# Mutations in a minibinder against a type I restriction enzyme R domain protein

The target is a type I restriction enzyme R protein N-terminal domain-containing protein from Bacteroidota.

Target sequence, possibly a single domain of the protein: MQKLNLPPYDVKLRKMDGKIHIFDPIRKKFLVLTPEEWVRQHFIQFLIHYKNYPSSLIKAESGLKYHERKKRTDVTVFNRKMKPLLLIECKAPEVKITTRTFSQIANYYSQFQAKYMIITNGMEHYCFRPDAKELIFEKEIPEFSDL

Starting sequence of the 70-residue minibinder: NDDEDYEVYVGSVAAFKQLVRDEVKSLALYAYLSLPREVRREVYEFAKANAGEYPTARKMYELIKKDLGL

Here is the predicted structure of the unmutated complex.
């Protein structure tokens, strides 16, 4: 496990049955700790405390419906009318983020009409939106008020 | 004891020190990783000073020394 490029916070950990668990305040439960879950929890707290995202508008591991099919999403930020605004894909820190990664994420999420997509491995963070047949990258992760 | 159930908030020097004294090696690593960079020297000195008494302190001393390039 490596030090992330994300702010530290007071992480609640529990060791149970020989496995370490991390508390997810969004889902109000302990999850088995993996490198990806470590990234996901840190990124969610970064959004809440440094980018002012309301925690009540963040959902994890939710399904979104498209043409009678339910697609799984990683982390979704909704607007106050409960429409998807921003879709987030979290990867373990060891996973390289490549041009192919952006294309795969954009294609997978293309039908949800979210304004932004984010991919992070906890070391690098990319925020982008589709524009015609291209992806437009933001300089930084947006403040919630700018969404 | 790594064999016992344990619950802790990590992110403070106090939590790290307590985990070292309680010999909860696996959680002590995550407690270190959750610390701000500015306290890493303090944590290093604690681990160094306690490496003779606590096996977890010895393991953390070696890890932190490598992490800091010392």
């Amino acid at each position: 496990m490596q030090k992330l490029n994300l702010p530290p916070y007071d992480v609640k950990l529990r060791k149970m049955d020989g496995k370490i668990h991390i508390f997810d305040p969004i889902r109000k439960k302990f999850l088995v700790l993996t490198p990806e879950e470590w990234v996901r929890q840190h990124f969610i707290q970064f959004l809440i405390h440094y980018k002012n995202y309301p925690s009540s508008l963040i959902k994890a591991e939710s399904g979104l419906k498209y043409h009678e099919r339910k697609k799984r999403t990683d982390v979704t930020v909704f607007n106050r009318k409960m429409k998807p605004l921003l879709l987030i894909e979290c990867k373990a820190p060891e996973v390289k983020i490549t041009t192919r990664t952006f294309s795969q994420i954009a294609n997978y999420y293309s039908q949800f009409q979210a304004k932004y997509m984010i991919i992070t491995n906890g070391m690098e963070h990319y925020c982008f939106r589709p524009d015609a047949k291209e992806l437009i990258f933001e300089k930084e992760i947006p403040e919630f008020s700018d969404l | 004891n790594d064999d016992e159930d344990y619950e802790v908030y990590v992110g403070s020097v106090a939590a790290f020190k307590q985990l070292v004294r309680d010999e909860v090696k696996s959680l002590a690593l995550y407690a270190y990783l959750s610390l701000p960079r500015e306290v890493r020297r303090e944590v290093y000195e604690f681990a160094k000073a306690n490496a003779g008494e606590y096996p977890t302190a010895r393991k953390m001393y070696e890890l932190i020394k490598k992490d800091l390039g010392l």

All structures and effects on binding described here are inferred by computation, not observed in experiments.

1. S26D and S34A alter the second helix of the starting design, which has no reliably placed complex and hence no assignable contacts. The variant ranks higher and becomes the parent, the running best on which further mutations are made. It adopts a defined pose, with D26 forming a salt bridge to target K15 and resting against target I20, and A34 meeting target W38. Charge pairing and a nonpolar surface beside the tryptophan plausibly both help, although their effects cannot be separated.

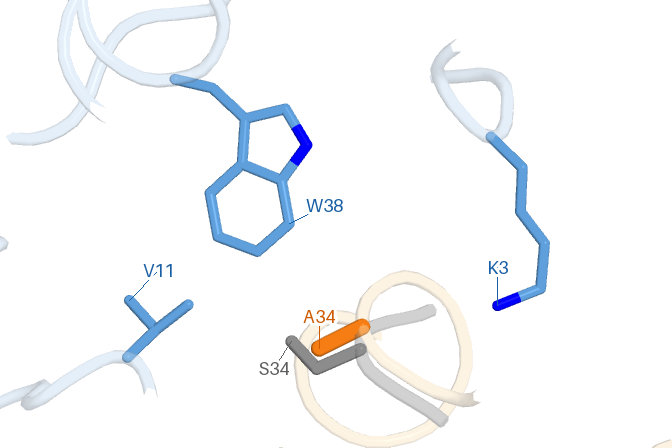
S34A is shown with target K3, V11 and W38, with the old side chain gray, the new one orange and target residues blue. In every panel, a dashed line is a polar contact in that particular model; the discussion ignores those that don't recur across predictions.

2. Y6E and Y9N replace two tyrosines in the binder's first strand. Y6 shares a backbone hydrogen bond with target K15, while Y9 lies against target D10 and K12. Computed binding goes down sharply, and the parent is kept. The variant has no dependable pose. Both replacements favor strand structure less than tyrosine does, which may weaken backbone pairing with the target.

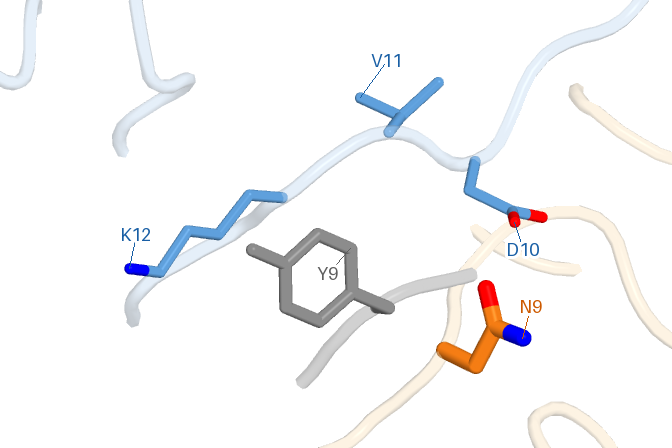
Y9N is overlaid on the parent's pose beside target D10, V11 and K12.

3. Y9L changes the strand residue touching target D10 and K12, and L35Y changes a loop residue whose backbone hydrogen-bonds to target K3. The pair is predicted to be strongly deleterious, and the binder can no longer be placed reliably. Leucine may suit those charged neighbors poorly, or the new tyrosine may crowd the loop.

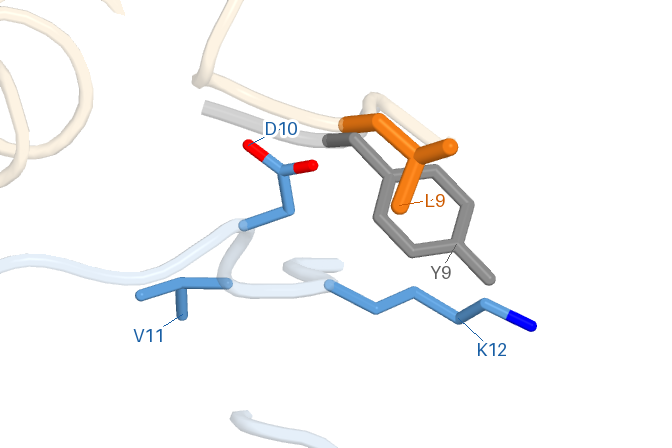
Y9L is shown with target D10, V11 and K12.

4. D5S alters a loop residue that only grazes target K15, M16 and D17, while Y9F removes the hydroxyl from the ring beside target D10 and K12. This variant ranks lower and has no settled binding mode. The hydroxyl could be useful to a ring in such polar surroundings, but the loop mutation may equally be responsible.

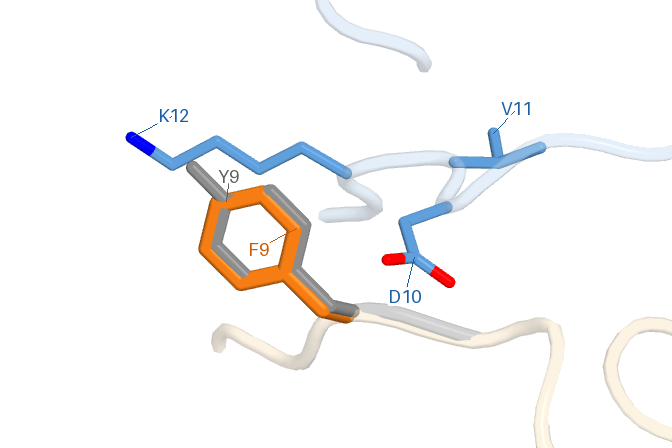
Y9F appears beside target D10, V11 and K12.

5. Y9L, beside target D10 and K12, is now combined with Y30F. In the parent, Y30 extends from the second helix to target M1, I20, L33 and W38. The result is a large fall in computed binding, with no trustworthy pose. Although phenylalanine seems suited to this nonpolar patch, the tyrosine hydroxyl might help orient the ring; the accompanying Y9L leaves that uncertain.

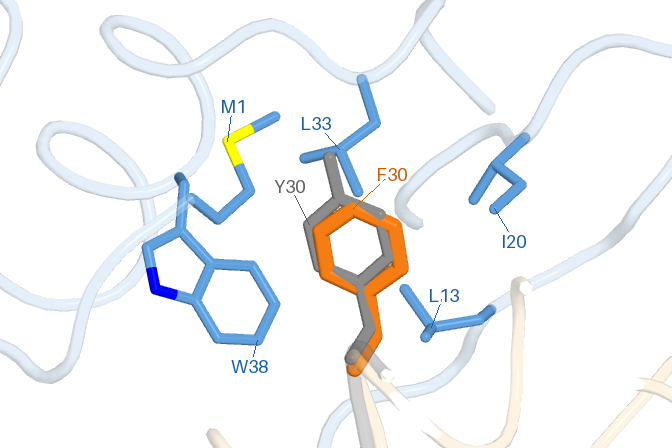
Y30F is shown among target M1, L13, I20, L33 and W38.

6. D3E lengthens a loop residue with no persistent target contact, and Y6Q replaces the tyrosine whose backbone pairs with target K15. Together they are predicted to be deleterious, leaving the complex ill defined. Glutamine can make the same backbone bond, so any effect at position 6 is probably indirect, perhaps through strand stability.

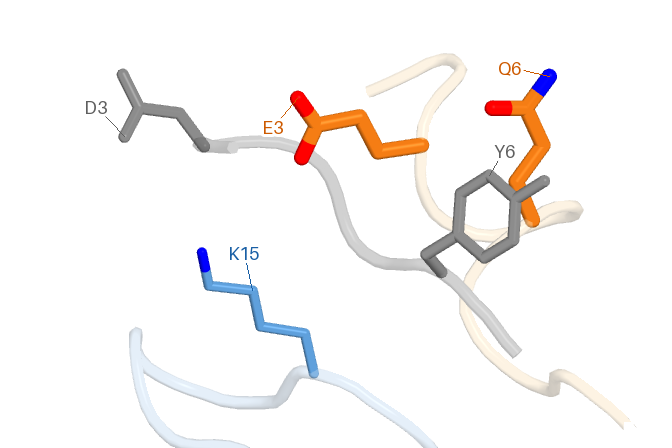
Y6Q and D3E are shown with target K15.

7. L27M and Y32F are conservative mutations in the second helix, where L27 touches target L13, K15 and I20 and the Y32 backbone hydrogen-bonds to target K3. Computed binding goes down, and no clear pose emerges. Flexible methionine may fit less snugly than leucine, whereas the backbone contact of Y32 suggests no obvious role for its hydroxyl.

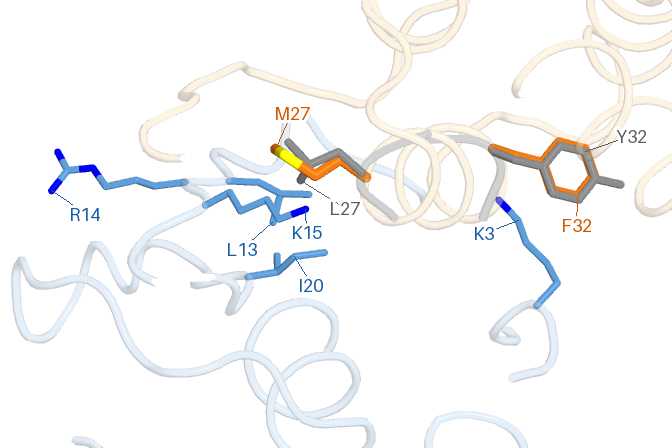
L27M and Y32F appear with target K3, L13, R14, K15 and I20.

8. Y9R puts a positive charge where tyrosine meets target D10 and K12, and Y30F again modifies the ring against target M1, I20, L33 and W38. The variant ranks much lower, with its position on the target unresolved. Repulsion from target K12 could offset any attraction to target D10, and the missing hydroxyl at binder position 30 remains another candidate.

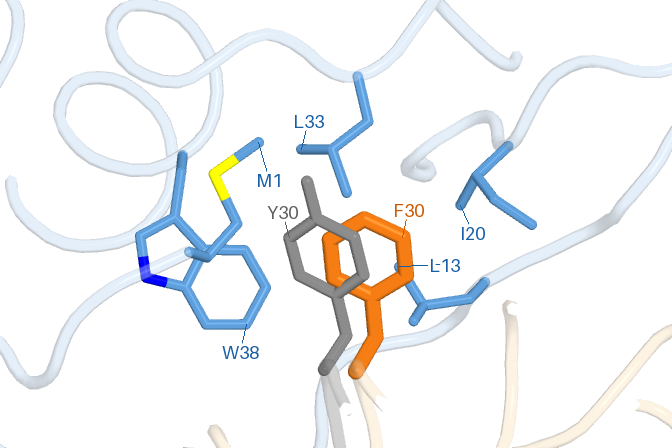
Y30F is drawn with target M1, L13, I20, L33 and W38.

9. D5V changes the aspartate that brushes target K15, M16 and D17. It comes with V10Y, which enlarges a strand residue that pairs with the backbone of target V11 and nestles against target V11 and L13. These mutations are predicted to be strongly deleterious. No reliable complex remains, possibly because a tyrosine cannot fit the valine's space without forcing the strands apart.

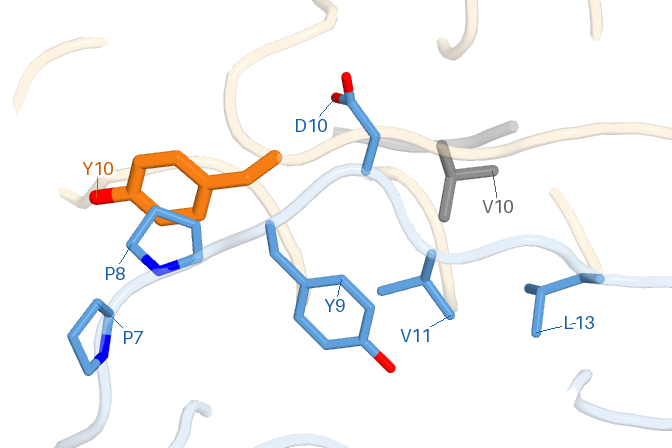
V10Y is overlaid on the parent's pose with target P7, P8, Y9, D10, V11 and L13.

10. Y9T places a small, branched residue at the position touching target D10 and K12, while Q18E alters a first-helix residue without lasting target contact. Computed binding goes up markedly, and both mutations enter the parent. T9 still touches target D10 but not K12, binder E7 loses its salt bridge to target K12, and E18 makes no steady contact. These contacts do not explain the gain. Threonine's preference for strands may stabilize the pairing, though an indirect contribution from E18 is possible.

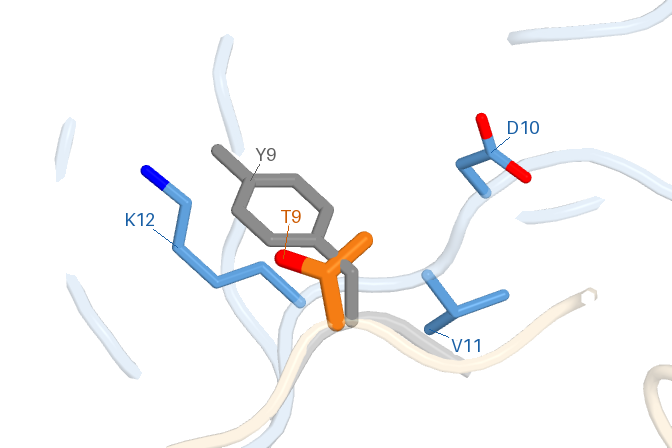
Y9T is shown with target D10, V11 and K12.

11. L33D replaces a leucine that touches target M1 and hydrogen-bonds through its backbone to target K3. R40Y removes a third-helix positive charge lying against that same lysine. The variant ranks lower than the new parent. D33 retains the leucine's contacts and Y40 hydrogen-bonds to target K3, but binder D2 loses its backbone hydrogen bond and salt bridge to target K15, and binder D5 no longer sits near the like-charged target D17. Placing a carboxylate against methionine, together with the losses at D2, may outweigh the relief of repulsion.

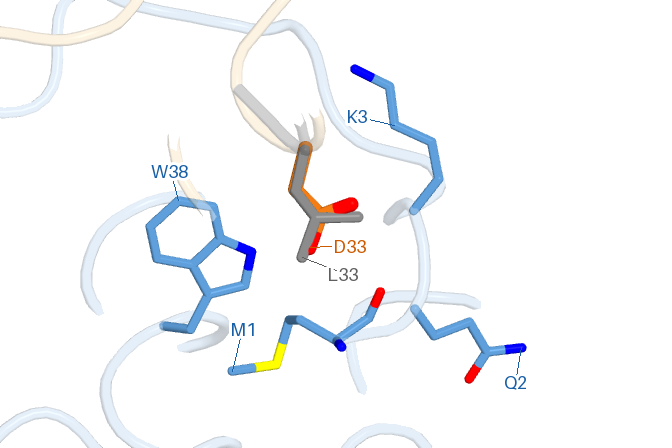
L33D appears with target M1, Q2, K3 and W38.

12. Y6E alters the strand residue paired with target K15, and Y30M removes the ring lying against target M1, I20, L33 and W38. The predicted effect is strongly deleterious, and the binder's placement becomes uncertain. Methionine may cover the patch less well than a flat ring, although Y6E, also present in trial 2, could account for the loss.

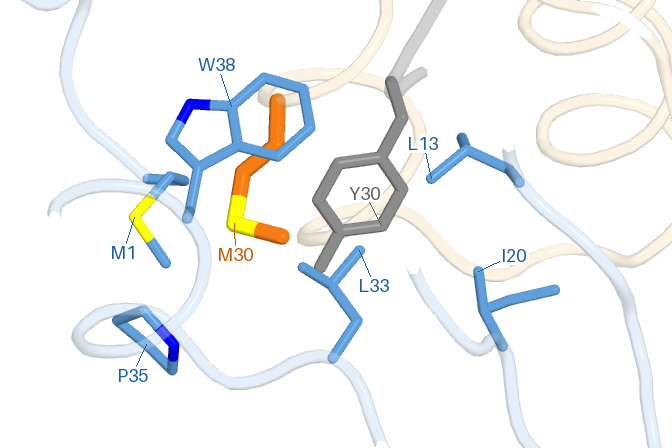
Y30M is shown among target M1, L13, I20, L33, P35 and W38.

13. D2S replaces an aspartate holding target K15 through a salt bridge and a backbone hydrogen bond, while G11A adds a methyl group to a loop glycine skimming target Y9 and D10. Computed binding drops steeply. S2 only grazes target K15, and the backbone bond to target V11 passes from binder V10 to A11. Binder V10, L33 and A34 gain contact with target D10, W38 and V11, respectively, but E7 loses its salt bridge to target R14 and T9 leaves target D10. Disturbed strand pairing and lost charge pairs probably cost more than the added contacts supply.

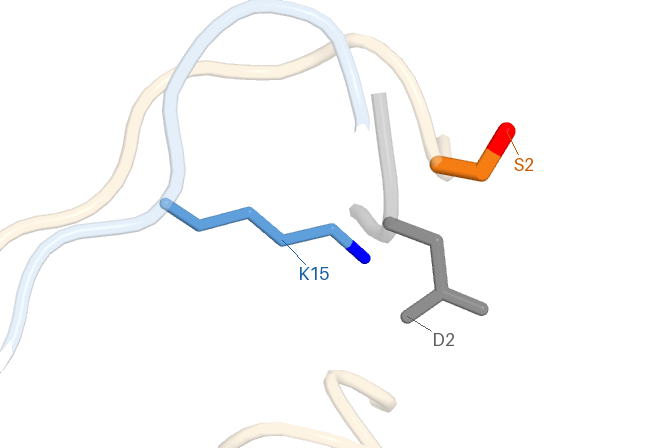
D2S is shown beside target K15.

14. D2E lengthens the acid bound to target K15, and V10R replaces the valine that pairs with target V11 and also touches target L13. This combination ranks far lower and yields no credible pose. Arginine is the likelier cause, since it brings a long, charged side chain into a nonpolar site; limited space would also fit the result with V10Y.

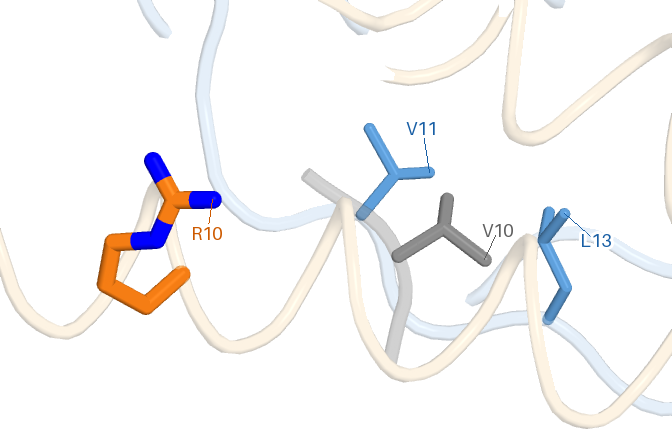
V10R is overlaid on the parent's pose beside target V11 and L13.

15. L27Q and L33M replace two helix leucines, the first against target L13 and I20, the second touching target M1 and bonded through its backbone to target K3. A large decrease in computed binding follows, and the pose becomes indeterminate. A polar amide probably suits the aliphatic surface facing position 27 poorly, though L33M may contribute.

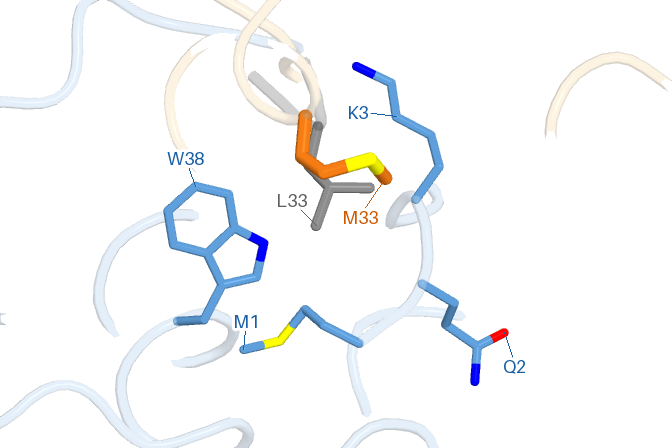
L33M is overlaid on the parent's pose with target M1, Q2, K3 and W38.

16. L29I changes a helix residue with no sustained target contact, and R40D reverses the charge of the arginine lying against target K3. The pair is predicted to be strongly beneficial, and both mutations are carried forward. D40 forms a salt bridge with target K3, while I29 lightly brushes target M1. Binder Y32 now lies against target K3, and binder R37 brings a like charge near it. The D2 salt bridge to target K15 and the binder L33 backbone bond to target K3 disappear. Turning repulsion into attraction at position 40 is the most plausible explanation, although no variant isolates it.

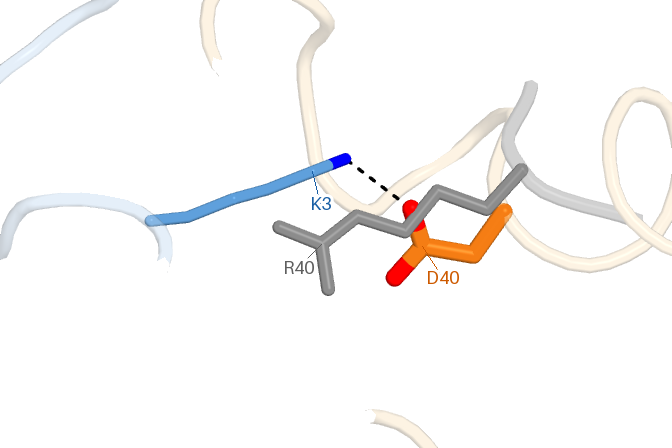
R40D is shown with target K3.

17. Y6E, at the backbone pairing with target K15, is combined with P36G, which removes a loop proline resting on target P8. Relative to the updated parent, the variant ranks much lower. It has no well-defined pose. Glycine may sacrifice both nonpolar contact and loop rigidity, but every variant containing Y6E has fared badly, so the proline's importance is unresolved.

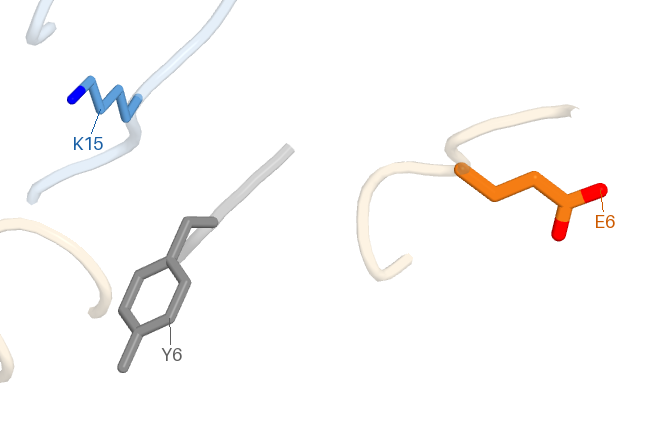
Y6E is overlaid on the parent's pose beside target K15.

18. E7W replaces the glutamate salt-bridged to target R14, and L27M replaces the leucine against target L13 and I20. Computed binding goes down greatly. The binder shifts, with W7 contacting target K12, R14 and F30, and M27 contacting target L13, R14, K15 and I20. The broader contact apparently fails to compensate for the lost salt bridge and altered fit.

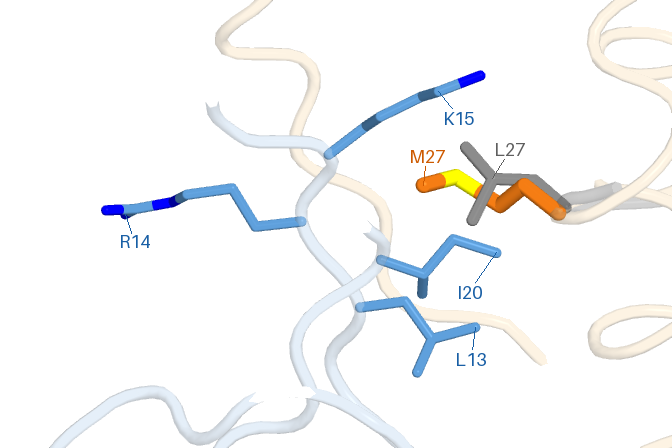
L27M appears with target L13, R14, K15 and I20.

19. Y6R introduces a positive charge at the residue paired with target K15, while A34V enlarges the alanine against target W38. The combination is predicted to be about neutral, and the parent is retained. R6 keeps the backbone bond and V34 still meets the tryptophan. Unless opposing effects cancel, position 6 does not require an aromatic ring and position 34 accommodates a slightly larger nonpolar group.

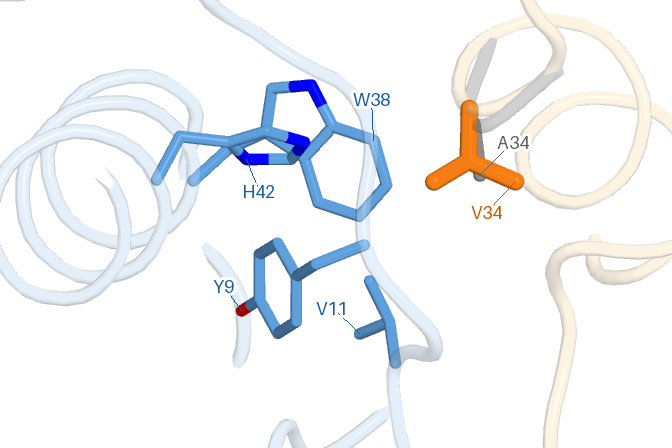
A34V is shown with target Y9, V11, W38 and H42.

The best design overall comes from trial 16. It carries Y9T, Q18E, S26D, L29I, S34A and R40D, ranks far higher than the starting design, and has a confidently predicted interface.

Final sequence: NDDEDYEVTVGSVAAFKELVRDEVKDLAIYAYLALPREVDREVYEFAKANAGEYPTARKMYELIKKDLGL

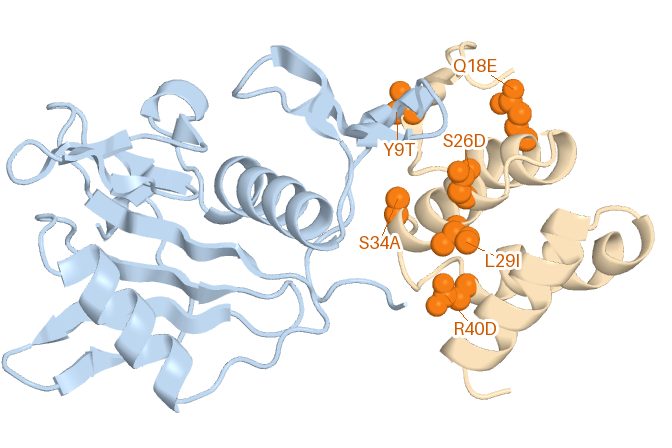
The final complex is shown with the target pale blue, the binder pale orange and side chains that differ from the start as orange spheres.

The predictions favor a binder that pairs a strand with the target, joining the backbones of binder positions 6, 8 and 10 to target K15, L13 and V11. Along this strand they favor glutamate at 7 opposite target R14, threonine at 9 and a compact valine at 10. Position 6 appears to accept tyrosine or arginine, whereas variants with glutamate or glutamine there rank lower.

Beside the strand, the favored helix presents a nonpolar face: L27 against target L13 and I20, Y30 against target I20, L33 and W38, binder L33 against the target's N-terminus, and alanine or valine at 34 against target W38. In the following loop, P36 meets target P8. Acidic residues flank this face, with D26 pairing with target K15 and D40 with target K3, a lysine also held by binder Y32 and the L35 backbone.

The predictions argue against bulky residues at binder position 10, polar replacements at 27 or 33, loss of tyrosine at 30, and trading salt bridges for broader contact. They also support keeping G11 and P36 in the binder's loops. Because every trial combines two mutations, each of these single-position preferences remains an inference.